# Side-chain changes in a nanobody against a peptidase C39-like domain

## The covered surface

The binder covered a patch of a Bertelyvirus peptidase C39-like domain-containing protein where nonpolar helix faces met several strands, with charged residues around the rim.

Target sequence: MPSERKYVILRTVETPVEEEKERIARKMGKAWRWQTQRLHDKDAGVEGNCTTVALASLLAMPVSHVPDFITLYPDAGEFWFAIERWVAEQGYHLQLMRKEFAPRTLYLASGPSPRDAELSHMVIMQDGKLYHDPHPSGAGITEVRHVWILLPTDPGKLRIF

Starting nanobody: QVQLQESGGGLEQPGGSLRLSCATSGVTSGILAVGWYRQAPGKQRELVATFFPRIGTDYADFVEGRFTISRDNAKNTVYLQMNGLRPEDTAVYYCHAWVIDAERGVFAEYWGQGTQVTVSS

The predicted pose of the binder on its target:
Amino acid sequence: MPSERKYVILRTVETPVEEEKERIARKMGKAWRWQTQRLHDKDAGVEGNCTTVALASLLAMPVSHVPDFITLYPDAGEFWFAIERWVAEQGYHLQLMRKEFAPRTLYLASGPSPRDAELSHMVIMQDGKLYHDPHPSGAGITEVRHVWILLPTDPGKLRIF
Amino acid sequence: QVQLQESGGGLEQPGGSLRLSCATSGVTSGILAVGWYRQAPGKQRELVATFFPRIGTDYADFVEGRFTISRDNAKNTVYLQMNGLRPEDTAVYYCHAWVIDAERGVFAEYWGQGTQVTVSS
């Protein structure tokens, strides 16, 4: 039934996150879902497209289908506008939440990189715990600074993360 | 070089007001978020308020409507208007900016050196 194919979260898990991620992706027919960002050689740990990869993974879309926002929109005002508009075209509103907001659904979080505290990094979290890190190290962020959720605006694109 | 310079701190009485300023310079690609954190002696640094251009503002619960963040785009300055000051507001207040480094394709965070706010008991 169509509703089963749109649901990815079966329970809050005490088991290894990697096993649960893989299981959910396989049930959706998207074993490629949890994607890895490109790395920039300079200064090790440069997260050039972590936002694009985190969004792509969360929305279960190939990275190639999500704009490389930081490259395309290097002006901060344009950056926020571009993400907001693109996410709206996908049927969602990107909603800023208090940094303490930690629902049992999947959400985006940003904060200092464990590789370089002056750099910011974005990851997917669940219930206050790291769920997917676009960086291959899997080290997450050292502190949650900002939290965002995707709120559906189109009933036909509703899904439960 | 990105620099954040805070000013406007000082000594105030309970119920008094202060306005903190954070002047930003050296930001070529603009600011994703800018705001204020505070750190009292023996405590961890905590969020006070963050302004996200075009998105909105996030205030900590302890603000309870007493503080207001605002921005003067022409001066590249963010303000924190602090009203109804209490002794527990005593802390060093830090400006914090989240920016795009377009040349490196990364996001970066910068901190000011802080400005002391003291509210006498």

Residues were numbered sequentially along each chain, without an antibody scheme. The binder's CDR1 and CDR2 lay against target A76, W80 and L96, while CDR3 stretched from target I70 and P74 to S120, R145 and W148. All structures and outcomes were computed, and none was confirmed by experiment. Each mutant carried one change to the binder and was compared with the baseline, the best design up to that point.

## CDR3 and CDR1 on the helices and strands

The first mutant, I100F, replaced a CDR3 isoleucine that rested on target I70, P74, A76 and F79. It was predicted to rank far below the baseline as a binder. No reliable complex emerged, possibly because a rigid ring could not fit where the isoleucine had nestled.

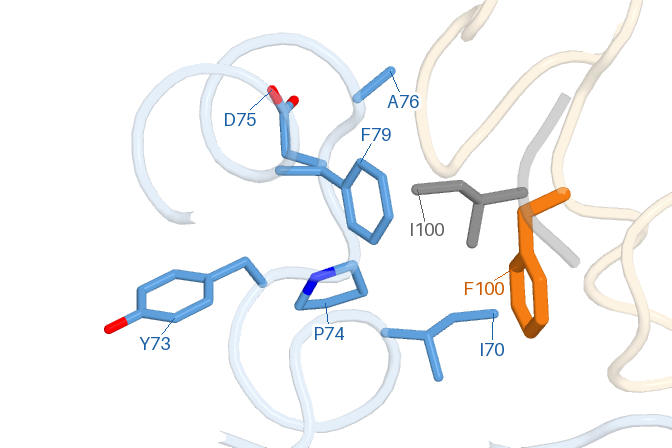
I100F overlaid on the earlier pose near target I70, P74, A76 and F79, with the old side chain gray, the new one orange and target residues blue. In every panel, a dashed line is a polar contact in that particular model; the discussion ignores those that don't recur across predictions.

I31R changed a CDR1 residue that only grazed target A76. Predicted affinity weakened sharply, and the binder had no dependable placement. So light a contact did not explain the loss; the isoleucine may have supported the loop's shape.

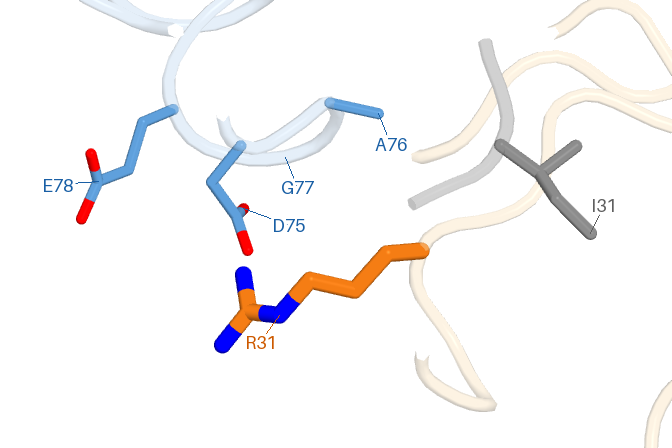
I31R overlaid on the earlier pose near target D75, A76 and E78.

E109I removed a CDR3 glutamate that paired its backbone with target E118 and formed a salt bridge with target R145. The modelled consequence was much worse binding. The pose became uncertain, probably because isoleucine offered the arginine no countercharge.

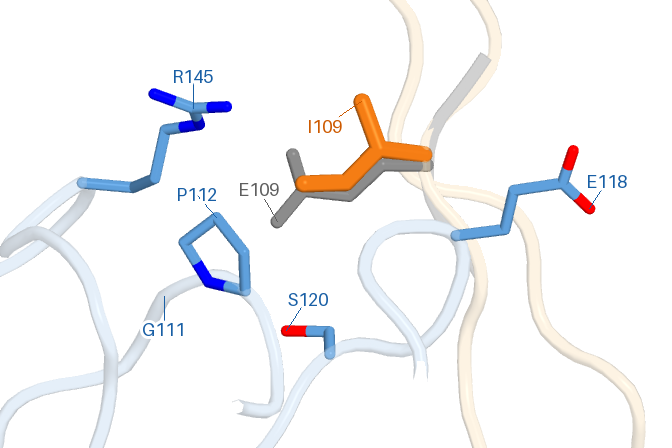
E109I overlaid on the earlier pose near target E118, S120 and R145.

## The CDR2 edge and the CDR3 backbone pairing

R54K exchanged a CDR2 arginine that lay against target G77 and F81. In the model, it left the binder better at binding the target. The lysine only brushed those residues, but binder D58 gained contact with target R98, and binder R104 with target E47 and L119, while a few contacts were lost. The smaller cation may have let the binder settle differently. K54 was carried forward.

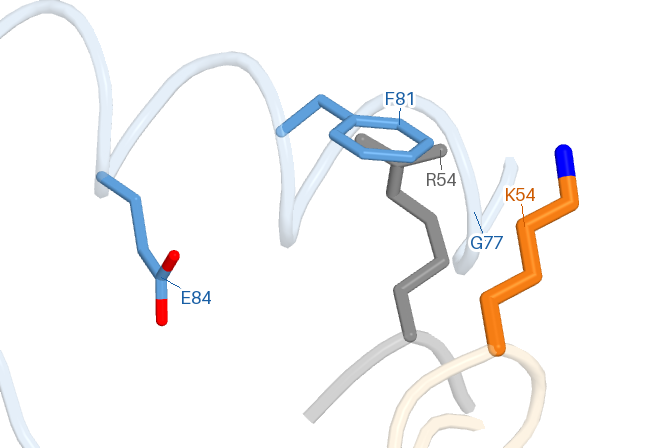
R54K near target G77, F81 and E84.

V106S altered a CDR3 valine in light contact with target G48, I70 and L119. The computed verdict was a gain. Serine hydrogen-bonded to the backbone of target S120, and neighboring binder F107 regained contact with that residue. A smaller, polar side chain seemed to suit this approach to the strand, and S106 joined the baseline.

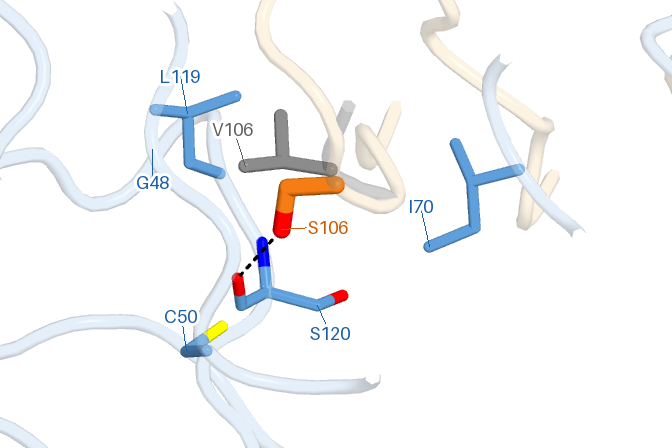
V106S near target I70, L119 and S120.

F107Y added a hydroxyl to a ring that sat against target I70, F79, S120 and W148, at a position whose backbone paired with S120. The mutant was expected to rank far below the baseline. It yielded no trustworthy pose, suggesting that this largely nonpolar pocket had no room or partner for the hydroxyl.

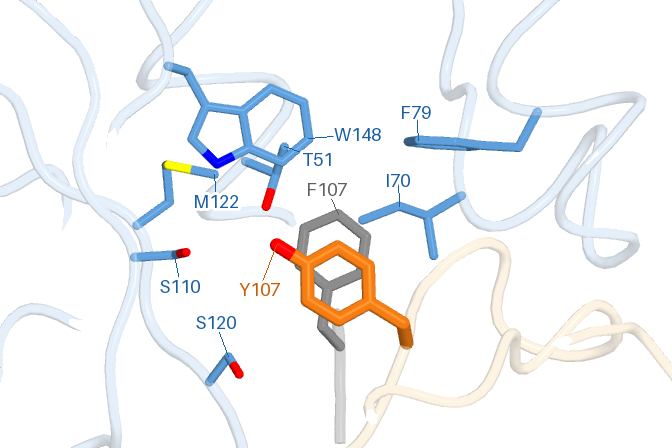
F107Y overlaid on the earlier pose near target I70, F79, S120 and W148.

## Loop positions around the central patch

A102P changed a CDR3 alanine that skimmed target I70, T71 and P74. Predicted affinity fell steeply. The proline made no consistent contact, and binder D58 and Y59 lost their hold on target R98, although CDR1 and CDR2 gained contacts elsewhere. Proline's restricted backbone may have bent CDR3 and shifted the binder.

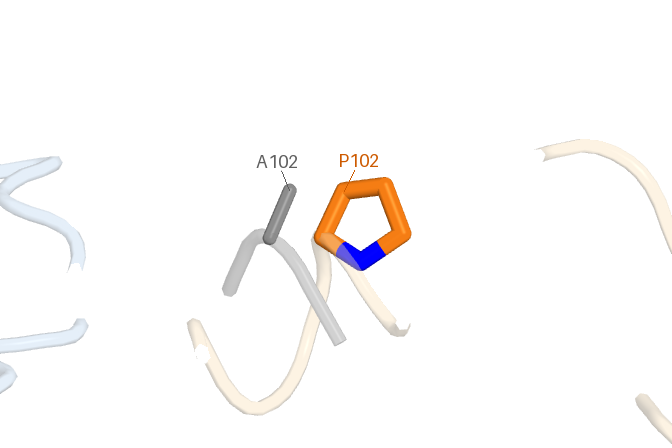
A102P with the old binder overlaid on the new pose and no target residue close enough to be drawn.

G30S gave a side chain to a CDR1 glycine at the fringe of target P74 and A76. Modelled binding improved. Serine touched the same residues just as lightly, while binder F52 gained contact with target W80 and binder A102 with target P74, at the expense of some others. The local contacts did not explain the gain, though serine may have steadied the loop. S30 was retained.

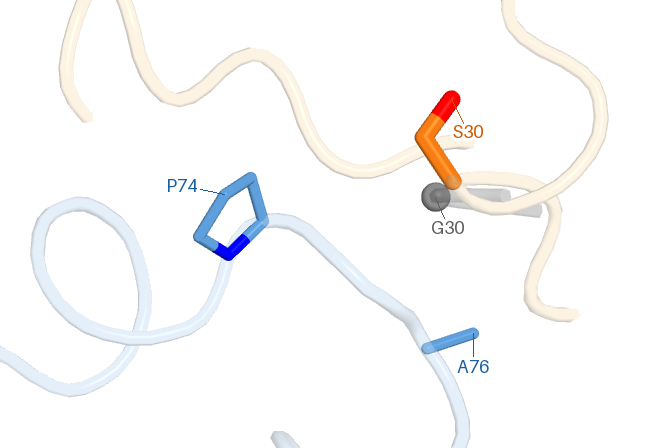
G30S near target P74 and A76.

R104Y replaced a CDR3 arginine that formed a salt bridge with target D116 and leaned on L119. In the model, the binder became worse at binding the target. Tyrosine instead lay against target H40 and made a backbone hydrogen bond with G48. These contacts apparently did not make up for the lost charge pair.

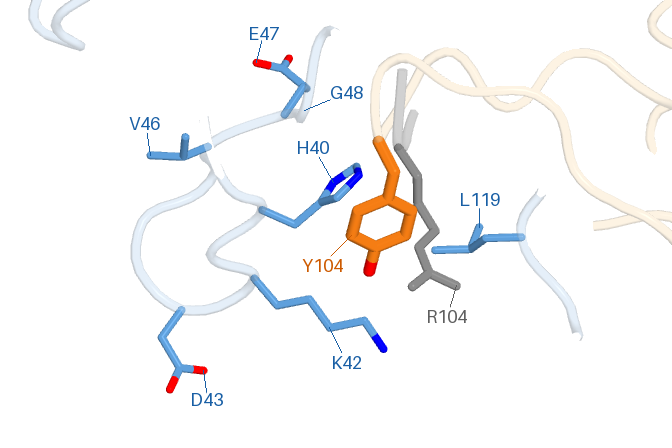
R104Y near target H40, G48 and L119.

L32N put an amide in place of a CDR1 leucine that packed against target A76 and W80. The computed result was a large loss. No well-defined complex formed, probably because the shorter, polar asparagine was a poor cover for this hydrophobic helix face.

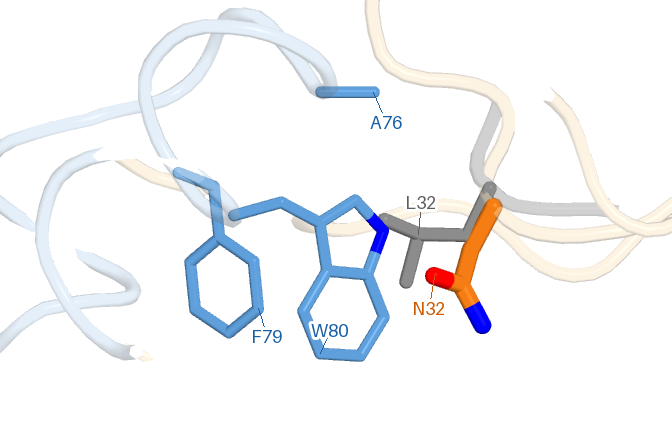
L32N overlaid on the earlier pose near target A76, F79 and W80.

## Along the CDR3 loop

S106T added a methyl group to the serine that hydrogen-bonded to the backbone of target S120. The mutant was predicted to rank far below the baseline, and its placement was unreliable. Threonine kept the hydroxyl but branched at the beta carbon, like the original valine, so crowding was a plausible cause. That alone did not explain why valine had allowed a defined pose.

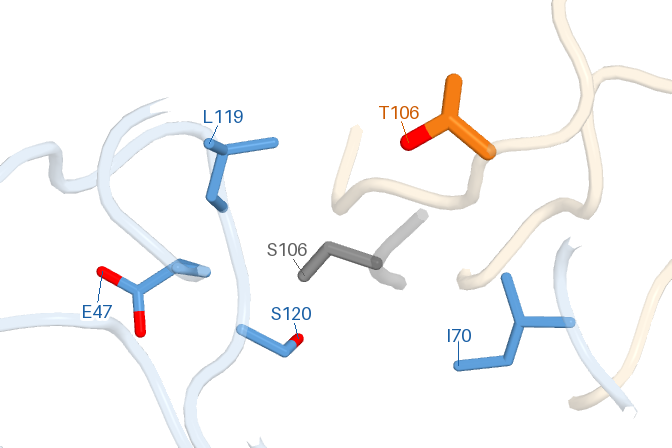
S106T overlaid on the earlier pose near target I70, L119 and S120.

S106A removed the hydroxyl that made the same bond to target S120. Predicted affinity stayed about the same. Alanine made only faint contact with target I70, L119 and S120. Across the four residues tried here, small size therefore appeared to matter more than the hydrogen bond. The baseline kept serine.

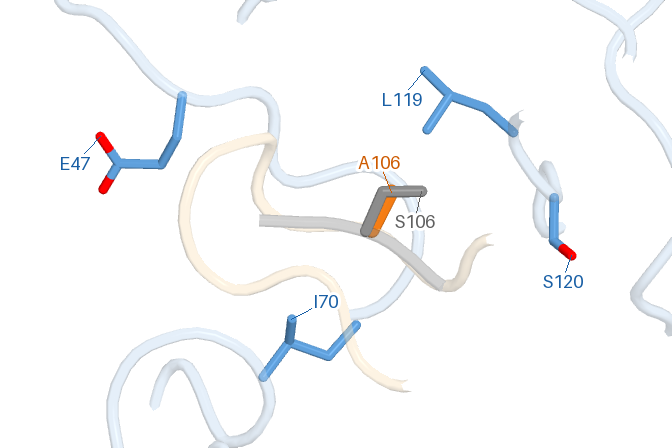
S106A near target I70, L119 and S120.

W98V shrank a binder tryptophan that lay on target L96, H146 and W148 and hydrogen-bonded to S120. Modelled binding worsened greatly. Valine had no lasting contact with the target, and binder K54 lost the contacts it had by then acquired, packing on target W80 and a salt bridge with E84. The large indole probably anchored the binder across the strands.

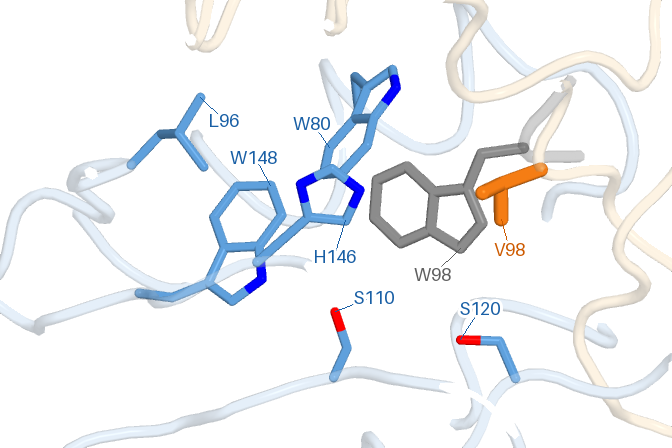
W98V near target L96, S120, H146 and W148.

R104F again replaced the arginine that engaged target D116 and L119. In the model, it left the binder far worse at binding, with no credible pose. Both aromatic replacements gave up the salt bridge, which pointed to a preference for positive charge. The contacts did not show why phenylalanine fared worse than tyrosine.

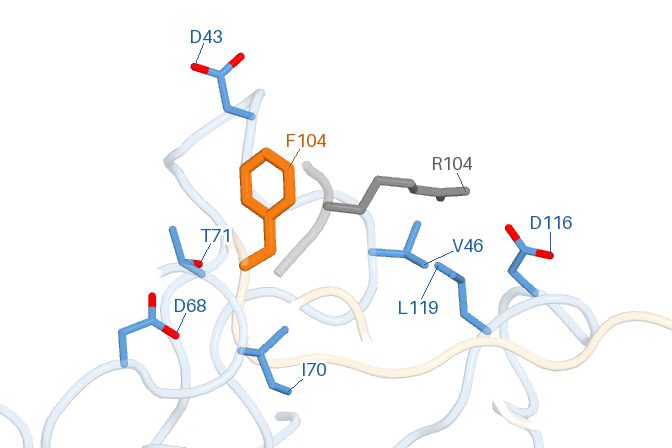
R104F overlaid on the earlier pose near target V46, D116 and L119.

G105A added a methyl group to a CDR3 glycine that lightly touched target G48, I70 and T71. The computed verdict was neutral. Alanine also grazed target E47, and binder F52 gained contact with target H146, while a few contacts disappeared, including the salt bridge from binder R104 to target D116. That bridge alone was thus unlikely to account for the value of arginine. The baseline kept glycine.

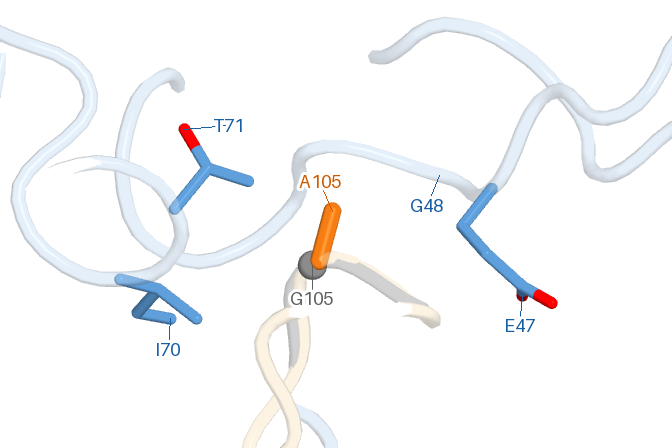
G105A near target E47, G48, I70 and T71.

I100Y replaced the isoleucine seated among target I70, P74, A76 and F79. The mutant was predicted to rank far below the baseline. As with phenylalanine, no convincing pose emerged, consistent with a site too confined for an aromatic ring.

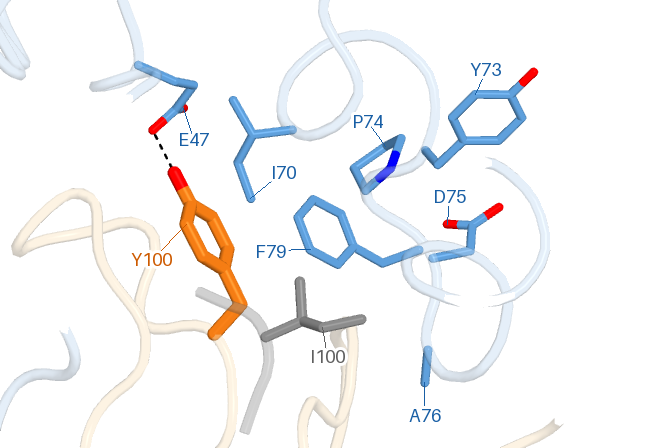
I100Y overlaid on the earlier pose near target I70, P74, A76 and F79.

## The assembled interface

The best design combined G30S, R54K and V106S. It was predicted to bind far better than the starting nanobody, and its interface was modelled with confidence.

Final nanobody: QVQLQESGGGLEQPGGSLRLSCATSGVTSSILAVGWYRQAPGKQRELVATFFPKIGTDYADFVEGRFTISRDNAKNTVYLQMNGLRPEDTAVYYCHAWVIDAERGSFAEYWGQGTQVTVSS

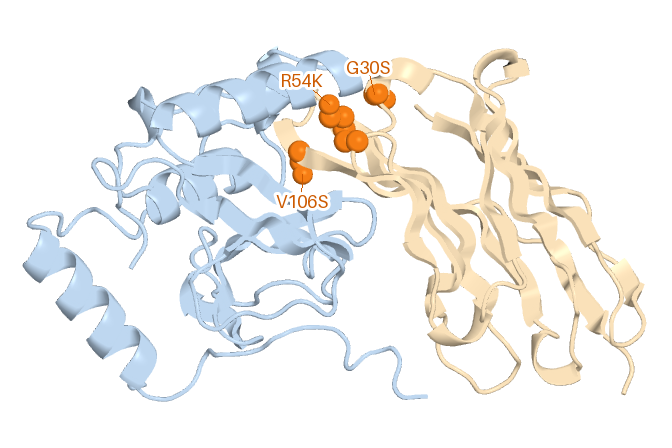
The whole final complex, with the target pale blue, the binder pale orange and the side chains changed from the start as orange spheres.

The predictions favored a closely fitted hydrophobic center. This meant binder L32 on target A76 and W80, a compact aliphatic I100 between target I70, P74 and F79, an unsubstituted F107 ring against target F79 and W148, and a large W98 across target L96, H146 and W148. Binder F52 and I55 also covered target L96, but were never varied.

At the rim, the predictions favored complementary charges: binder E109 against target R145, R104 near target D116 and L119, and K54 near target E84. The untested binder D58 likewise paired with target R98. Small side chains were preferred at binder 106, serine or alanine, and serine was favored over glycine at 30.

The changes to avoid, by these predictions, were aromatic rings at binder 100 or 104, branching at 106, a hydroxyl on the ring at 107, asparagine at 32, and loss of the tryptophan at 98 or the acid at 109. Arginine at 31 and proline at 102 were also strongly disfavored, even though the residues they replaced had made little contact with the target.